# A nanobody on the edge of a cold-shock protein

The surface we're looking at today is a short loop and the neighboring C-terminal strand of a cold-shock protein from Myxococcota. The binder was a nanobody, numbered here sequentially along its chain.

The target: MSNKFTGTVRHNDLEGGFLELVTDSGDVYRLSGAKPKVGQRVRVTGRVERGGFGIHMSGPALEVESIETL

The starting nanobody: QVQLVESGGGLVQAGGSLRLSCAASGRNPSLDTTAWFRQAPGKEREFVAAVSTEDWELYADSVKGRFTISRDNAKNTVFLQMNSLKPEDTAVYYCAANDRGILTRNPDEYKYWGQGTQVTVSS

Backbone model:
Amino acid sequence: MSNKFTGTVRHNDLEGGFLELVTDSGDVYRLSGAKPKVGQRVRVTGRVERGGFGIHMSGPALEVESIETL
Amino acid sequence: QVQLVESGGGLVQAGGSLRLSCAASGRNPSLDTTAWFRQAPGKEREFVAAVSTEDWELYADSVKGRFTISRDNAKNTVFLQMNSLKPEDTAVYYCAANDRGILTRNPDEYKYWGQGTQVTVSS
């Protein structure tokens, strides 16, 4: 089930670096499938996956179906 | 009016490589997103990869790590480098584009389509 998420892209330095979406509500998702620029405000349509929650990950993954800059 | 022309298809053995090209032409083309889709006989068209003018990339899970999409801004050309090809990659590959800033797996969001190029991967 795909859902819409609006927020800002930030970089996380863990595990060699990856991008996160910090949503307007403050939730944090690891972005998968797309590499937007840090600091861009975006709307993402995607599927949330449970990915190693509570291990070496900062939160659930968001597999991008669509992404656009706001 | 934008025209997309694919090239680089052909016959290759499993494990081999091909590089597809998608050239955009037309009066004042203003394309923000370009994608590759493919369709095998008897199957639905499926998303392969997409790239934006900001070099954002999106890949189908089935091709991650094997295919690379890229752009040459100077030539209005998008490439699909296909490595480690498998027989299940056999399909007609279509280039698609839109003039919106949305990078998406959804084919309905792409306004312009090429005619396709055949890729055949033999065992």
């Amino acid at each position: 089930m795909s859902n819409k998420f609006t927020g800002t892209v930030r970089h996380n330095d863990l595990e060699g670096g990856f991008l996160e979406l910090v949503t307007d509500s403050g939730d944090v998702y690891r972005l998968s499938g797309a590499k937007p620029k840090v600091g861009q405000r975006v709307r993402v349509t995607g599927r949330v996956e449970r990915g190693g929650f509570g291990i070496h990950m900062s939160g659930p993954a968001l597999e991008v179906e669509s992404i656009e800059t706001l | 009016q934008v025209q997309l022309v694919e090239s680089g298809g052909g016959l290759v053995q499993a494990g081999g490589s091909l590089r597809l090209s998608c050239a955009a032409s037309g009066r004042n083309p203003s394309l923000d997103t370009t994608a590759w889709f493919r369709q095998a006989p008897g199957k639905e068209r499926e998303f392969v990869a997409a790239v934006s003018t900001e070099d954002w990339e999106l890949y189908a899970d089935s091709v991650k790590g094997r295919f690379t999409i890229s752009r040459d801004n100077a030539k209005n050309t998008v490439f699909l480098q296909m490595n480690s090809l498998k027989p299940e990659d056999t399909a007609v590959y279509y280039c698609a584009a839109n003039d919106r800033g949305i990078l998406t797996r959804n084919p309905d969001e792409y306004k312009y389509w090429g005619q396709g190029t055949q890729v055949t991967v033999s065992s």

Every structure and outcome you'll hear about came from computation, with no assay behind it. Each variant was built on the best design so far, which I'll call the reference, and compared with it. The first reference was the starting nanobody, which had no reliably predicted pose.

## G101P

Carrying G101P, the binder was predicted to bind about as well as the reference. This CDR3 proline made a backbone hydrogen bond with target T69, but that brought no clear gain, and the change was dropped.

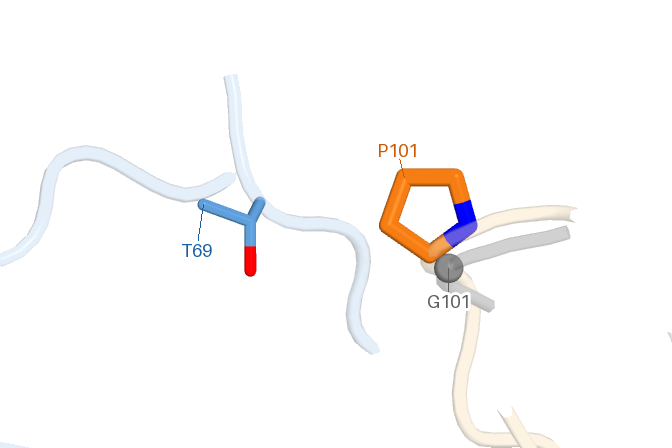
G101P beside target T69, with the old side chain gray, the new one orange and target residues blue. The close-ups each come from a single predicted structure, whose polar contacts are dashed; a bond that most other predictions lack is treated as absent in the text.

## L31I/D32K/G101L/R105I

Here's my read on L31I/D32K/G101L/R105I: probably a gain in predicted affinity. A pose emerged in which I105, in CDR3, lay against target E65 and hydrogen-bonded to it backbone to backbone, as neighboring strands do. L101 only grazed target E68 and T69, while I31 and K32, in CDR1, made no lasting contact. Isoleucine favors extended backbones, which may have helped, but no single change can take the credit. This became the reference.

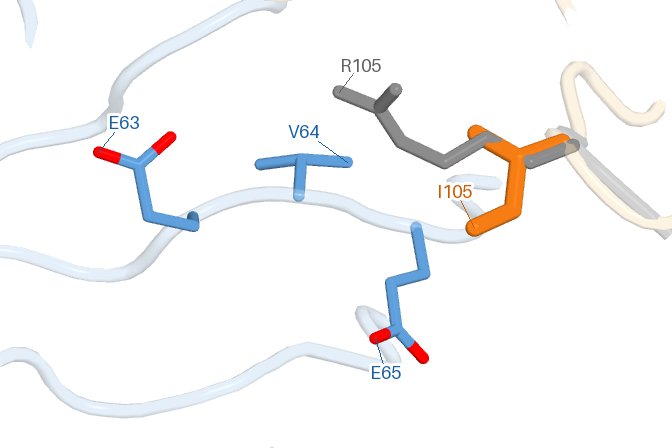
R105I with target E63, V64 and E65.

## L58I/L101W/I102T/I105V

The prediction for L58I/L101W/I102T/I105V was strongly unfavorable for binding. In the reference, CDR2's L58 nestled against target G33, A34 and V64, while CDR3's I102 and I105 rested on target E68 and E65, and L101 brushed the strand's end. With all four replaced, no dependable pose remained, and we can't divide the blame.

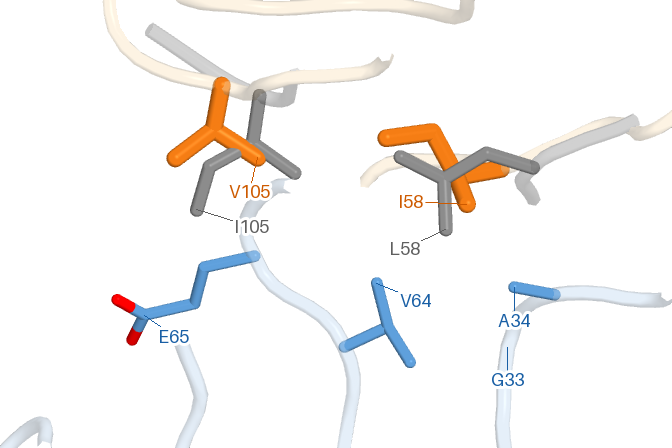
L58I and I105V with target G33, A34, V64 and E65.

## L58V

With L58V alone, the binder was predicted to be greatly impaired, and its pose became uncertain. Valine is shorter than leucine and branches next to the backbone, so it probably fitted poorly into the nonpolar patch of target G33, A34 and V64.

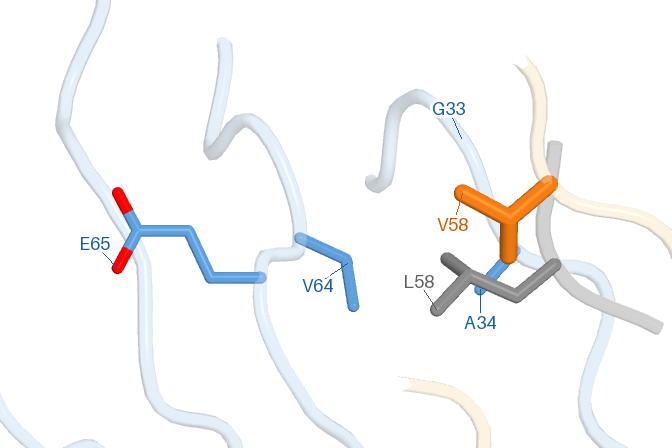
L58V with target G33, A34, V64 and E65.

## L58Y/Y59H/I102T/I105N

My read on L58Y/Y59H/I102T/I105N was a large loss in predicted affinity. The pose dissolved, taking with it the packing at 58, 102 and 105 and the backbone bond from binder Y59 to target G33. A bulky ring at 58 or polar side chains in CDR3 could each have contributed.

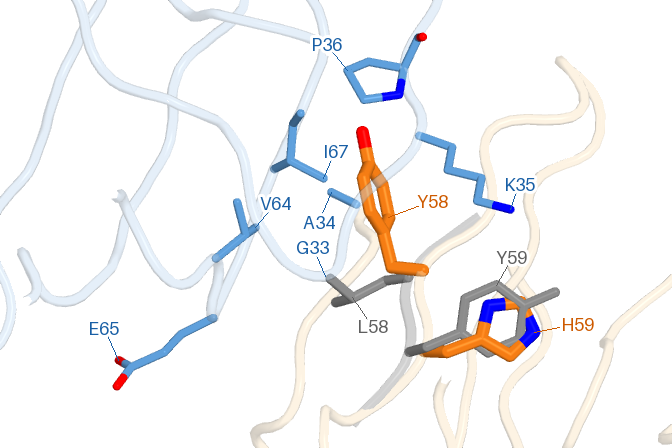
L58Y and Y59H, laid onto the earlier design's pose, with target G33, A34, K35, P36, V64, E65 and I67.

## D55E

For D55E, the computed effect on binding was essentially nil. Either acid at this CDR2 position merely brushed target K35, so the extra length bought no salt bridge. Binder K64 gained a hydrogen bond to target S32, but the reference stayed.

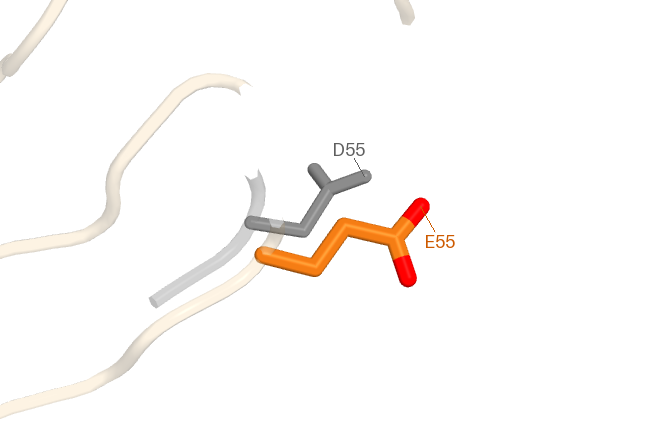
D55E, with no target residue near enough to draw.

## L58I

Carrying just L58I, the binder was predicted to bind less well than the reference. The pose, with its packing on target G33, A34 and V64, was no longer reliable. Isoleucine matches leucine in size but branches early, like valine, so I infer that this patch cared about shape as well as greasiness.

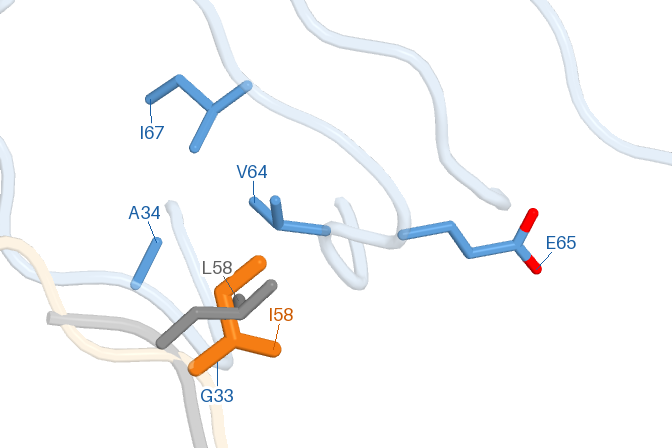
L58I with target G33, A34, V64, E65 and I67.

## L103N

My verdict on L103N was a steep drop in predicted affinity. L103, in CDR3, had shared a backbone hydrogen bond with target I67, and with asparagine the whole pose fell into doubt. Asparagine has the same backbone groups, so perhaps the nonpolar side chain had helped hold the loop in place.

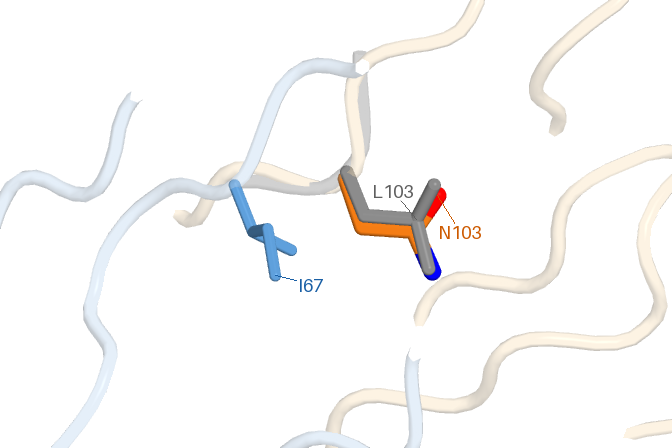
L103N with target I67.

## T104F

The modelled effect of T104F on binding was unfavorable. This CDR3 threonine had sat against target S66, hydrogen-bonding to it and to the backbone of target E65. Phenylalanine has no hydroxyl and needs much more room, and either could explain why no trustworthy pose survived.

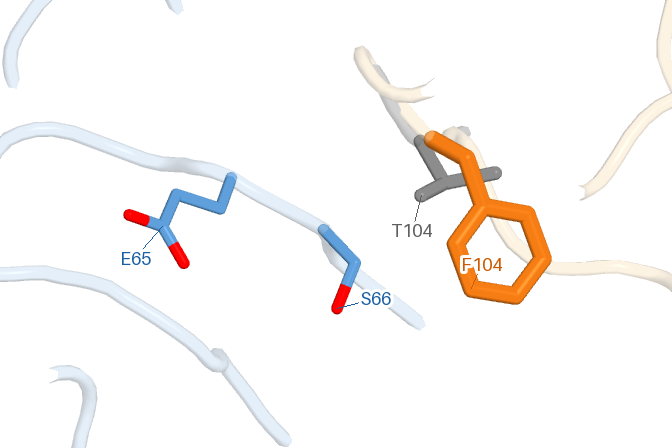
T104F with target E65 and S66.

## E54L

With E54L, the binder's predicted binding improved over the reference. The CDR2 glutamate had only skimmed target K37, and the leucine had no consistent partner. The differences lay elsewhere: binder W56 settled against target K37, binder E57 against target K35, and binder K64 bonded to target S32, while binder T104 lost its hydrogen bond to target S66. Removing the charge may have let CDR2 seat differently. This became the reference.

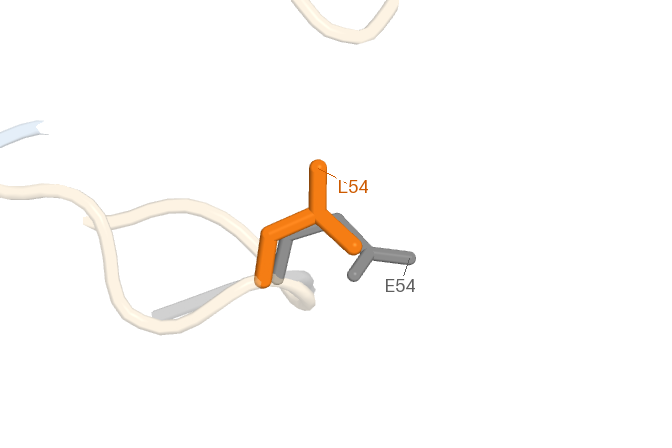
E54L, with no target residue close enough to show.

## L101F

Here's my read on L101F: probably no real difference in predicted affinity. Leucine by now leaned on target T69, whereas phenylalanine lightly touched target I67, E68 and T69. The ring apparently found no pocket at the strand's end, and leucine stayed.

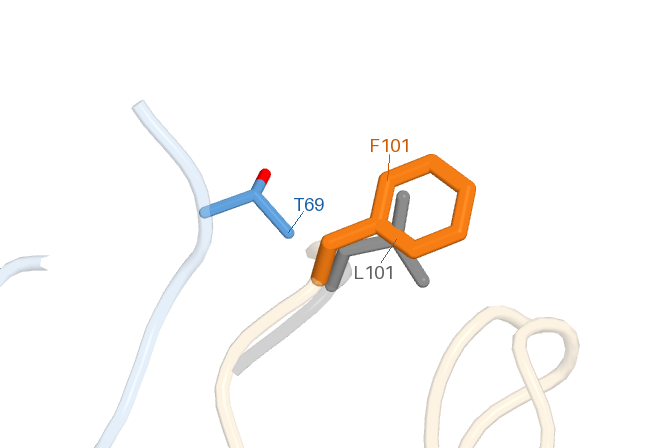
L101F with target T69.

## T104S

The prediction for T104S came out unfavorable for binding. Serine still touched target S66 but lost the hydrogen bond to the target E65 backbone, and binder E57 came away from target K35. Since phenylalanine also fared worse, the position probably wanted a compact side chain, with threonine's methyl helping to aim its hydroxyl.

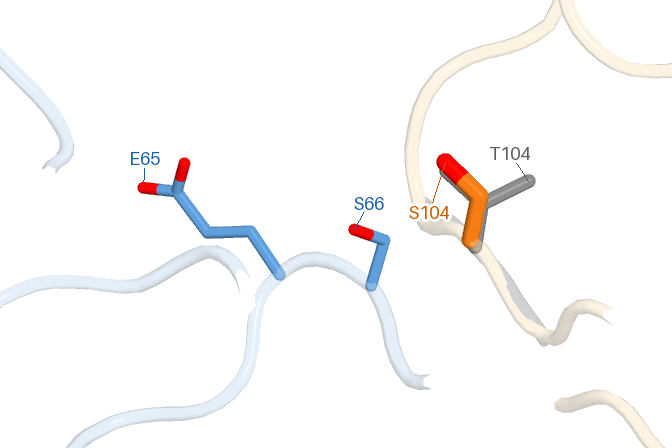
T104S with target E65 and S66.

## L103T

Carrying L103T, the binder was predicted to be far weaker than the reference. The pose was lost again, and with it the backbone bond to target I67. Threonine generally suits strands, so its result alongside asparagine's suggests a need for leucine's nonpolar bulk.

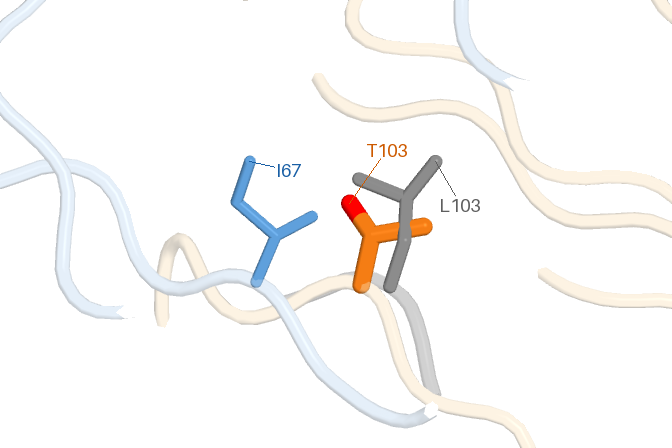
L103T with target I67.

## W56V

My read on W56V was a large gain in predicted affinity. This CDR2 tryptophan had spread across target P36, K37, Q40, V42, I67, E68 and T69, while valine touched just P36 and I67.

Now look at the neighbors. Binder L54 reached target T69, and binder Y59 lay against target K35 as binder E57 left it. Binder L101 traded its packing on target T69 for a backbone hydrogen bond. I suspect the big ring had propped the proteins apart, and valine let both loops settle. This became the reference.

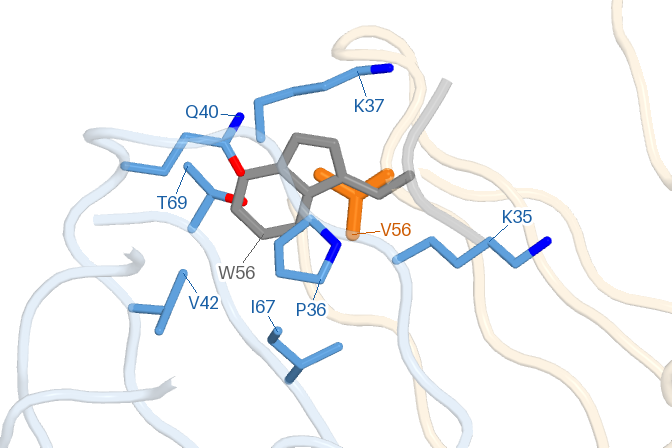
W56V with target K35, P36, K37, Q40, V42, I67 and T69.

## Y110W

For Y110W, the computed effect on binding was negligible. Neither ring at this CDR3 position held a contact with the target. Binder L103 picked up packing against target I67 without evident benefit, and tyrosine stayed.

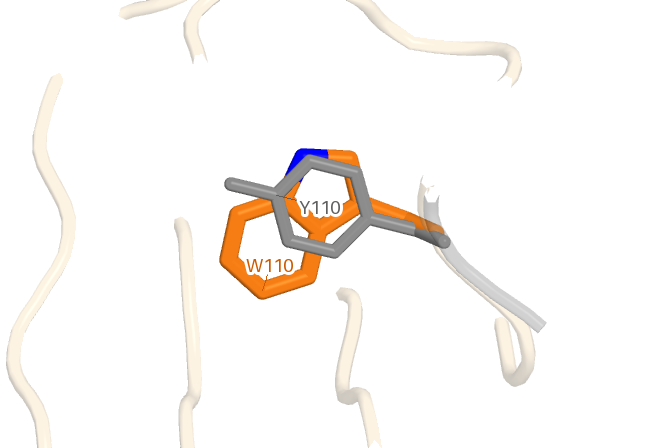
Y110W, with no target residue within drawing range.

## V56D

With V56D, the binder was impaired in predicted binding. Aspartate kept the contact with target P36, lost the one with I67, and hydrogen-bonded to target Q40, T69 and the K37 backbone. Binder L101, L103 and T104 gained contacts too. So why the loss? Burying a charge means stripping away its water, and the new bonds probably didn't repay that cost.

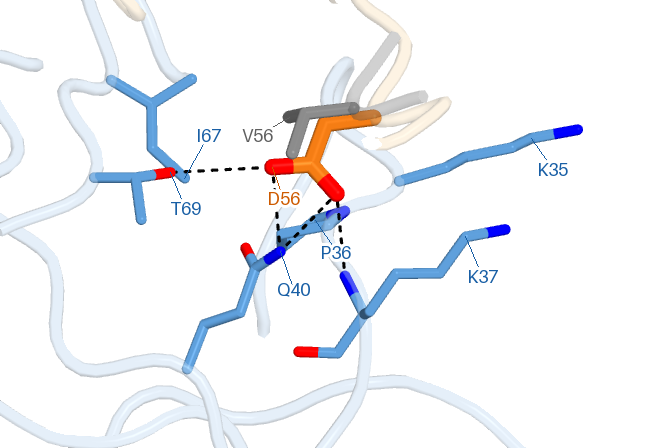
V56D with target K35, P36, K37, Q40, I67 and T69.

## N98D

My verdict on N98D was probably no real shift in predicted affinity. Neither residue at this CDR3 position engaged the target. Binder R100 lost its salt bridge with target E68, which hints that this pairing was dispensable. The reference stayed.

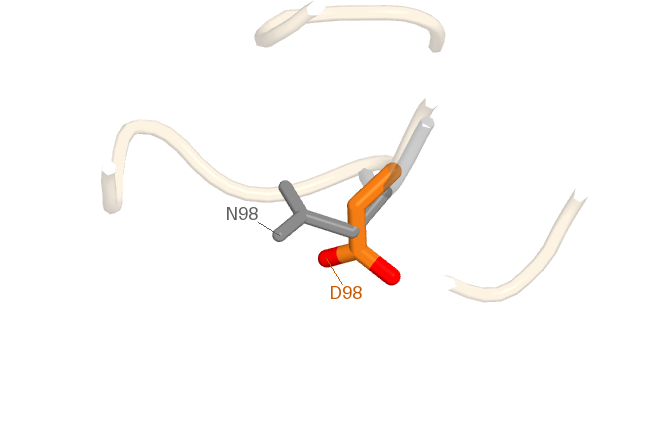
N98D, with no target residue near enough to appear.

## V56L/R100Y/L101M/I102R

The prediction for V56L/R100Y/L101M/I102R was heavily unfavorable for binding. L56 touched target P36 and I67, as valine had. Y100 gave up the salt bridge to target E68, and R102 took it over, lying against target S66 and E68. Binder L103 gained packing on target I67, but M101 lost the backbone bond to target T69, and binder L54 left that residue too. Loosening at the strand's end may have mattered, though no one change was isolated.

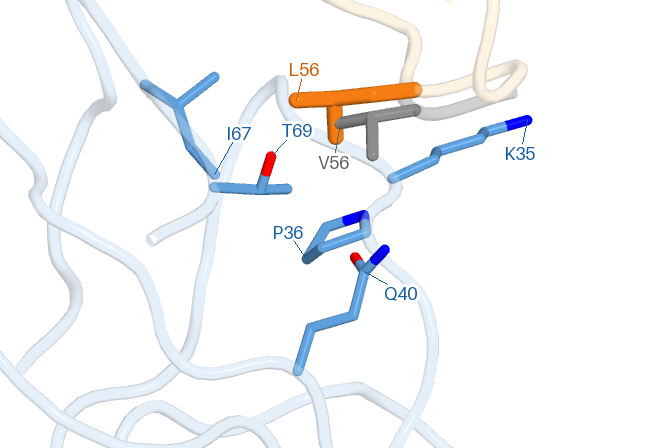
V56L with target K35, P36, Q40, I67 and T69.

## What this target wants from a binder

The best design was the W56V variant, carrying L31I/D32K/E54L/W56V/G101L/R105I in all. It had a confidently modelled interface and was predicted to bind far better than the start.

Its sequence: QVQLVESGGGLVQAGGSLRLSCAASGRNPSIKTTAWFRQAPGKEREFVAAVSTLDVELYADSVKGRFTISRDNAKNTVFLQMNSLKPEDTAVYYCAANDRLILTINPDEYKYWGQGTQVTVSS

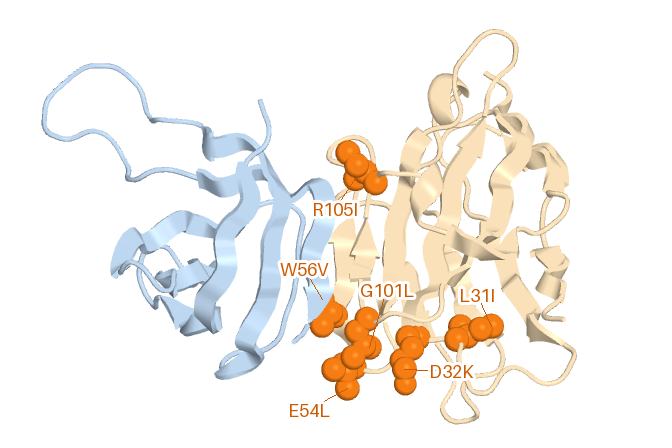
The whole final complex, with the target pale blue, the binder pale orange and side chains that differ from the start as orange spheres.

The predictions favored a binder that paired backbones with this surface. In CDR3, L101, L103 and I105 bonded to target T69, I67 and E65. In CDR2, E57 and Y59 bonded to target K35 and G33.

For side chains, they favored leucine at binder 58, against target G33, A34 and V64, and a small nonpolar residue at 56, against target P36 and I67. They preferred leucine at 103, threonine at 104, and leucine over glutamate at 54. Isoleucines at 102 and 105 rested on the target's glutamates, though neither was tested alone. Binder positions 55, 98, 101 and 110 tolerated the single changes tried.

They argued against early branching at 58, tryptophan or aspartate at 56, small polar residues at 103, and either a ring or serine at 104. They also gave no reason to collect contacts for their own sake: at position 56, the side chain favored over tryptophan and aspartate touched less of the target than either.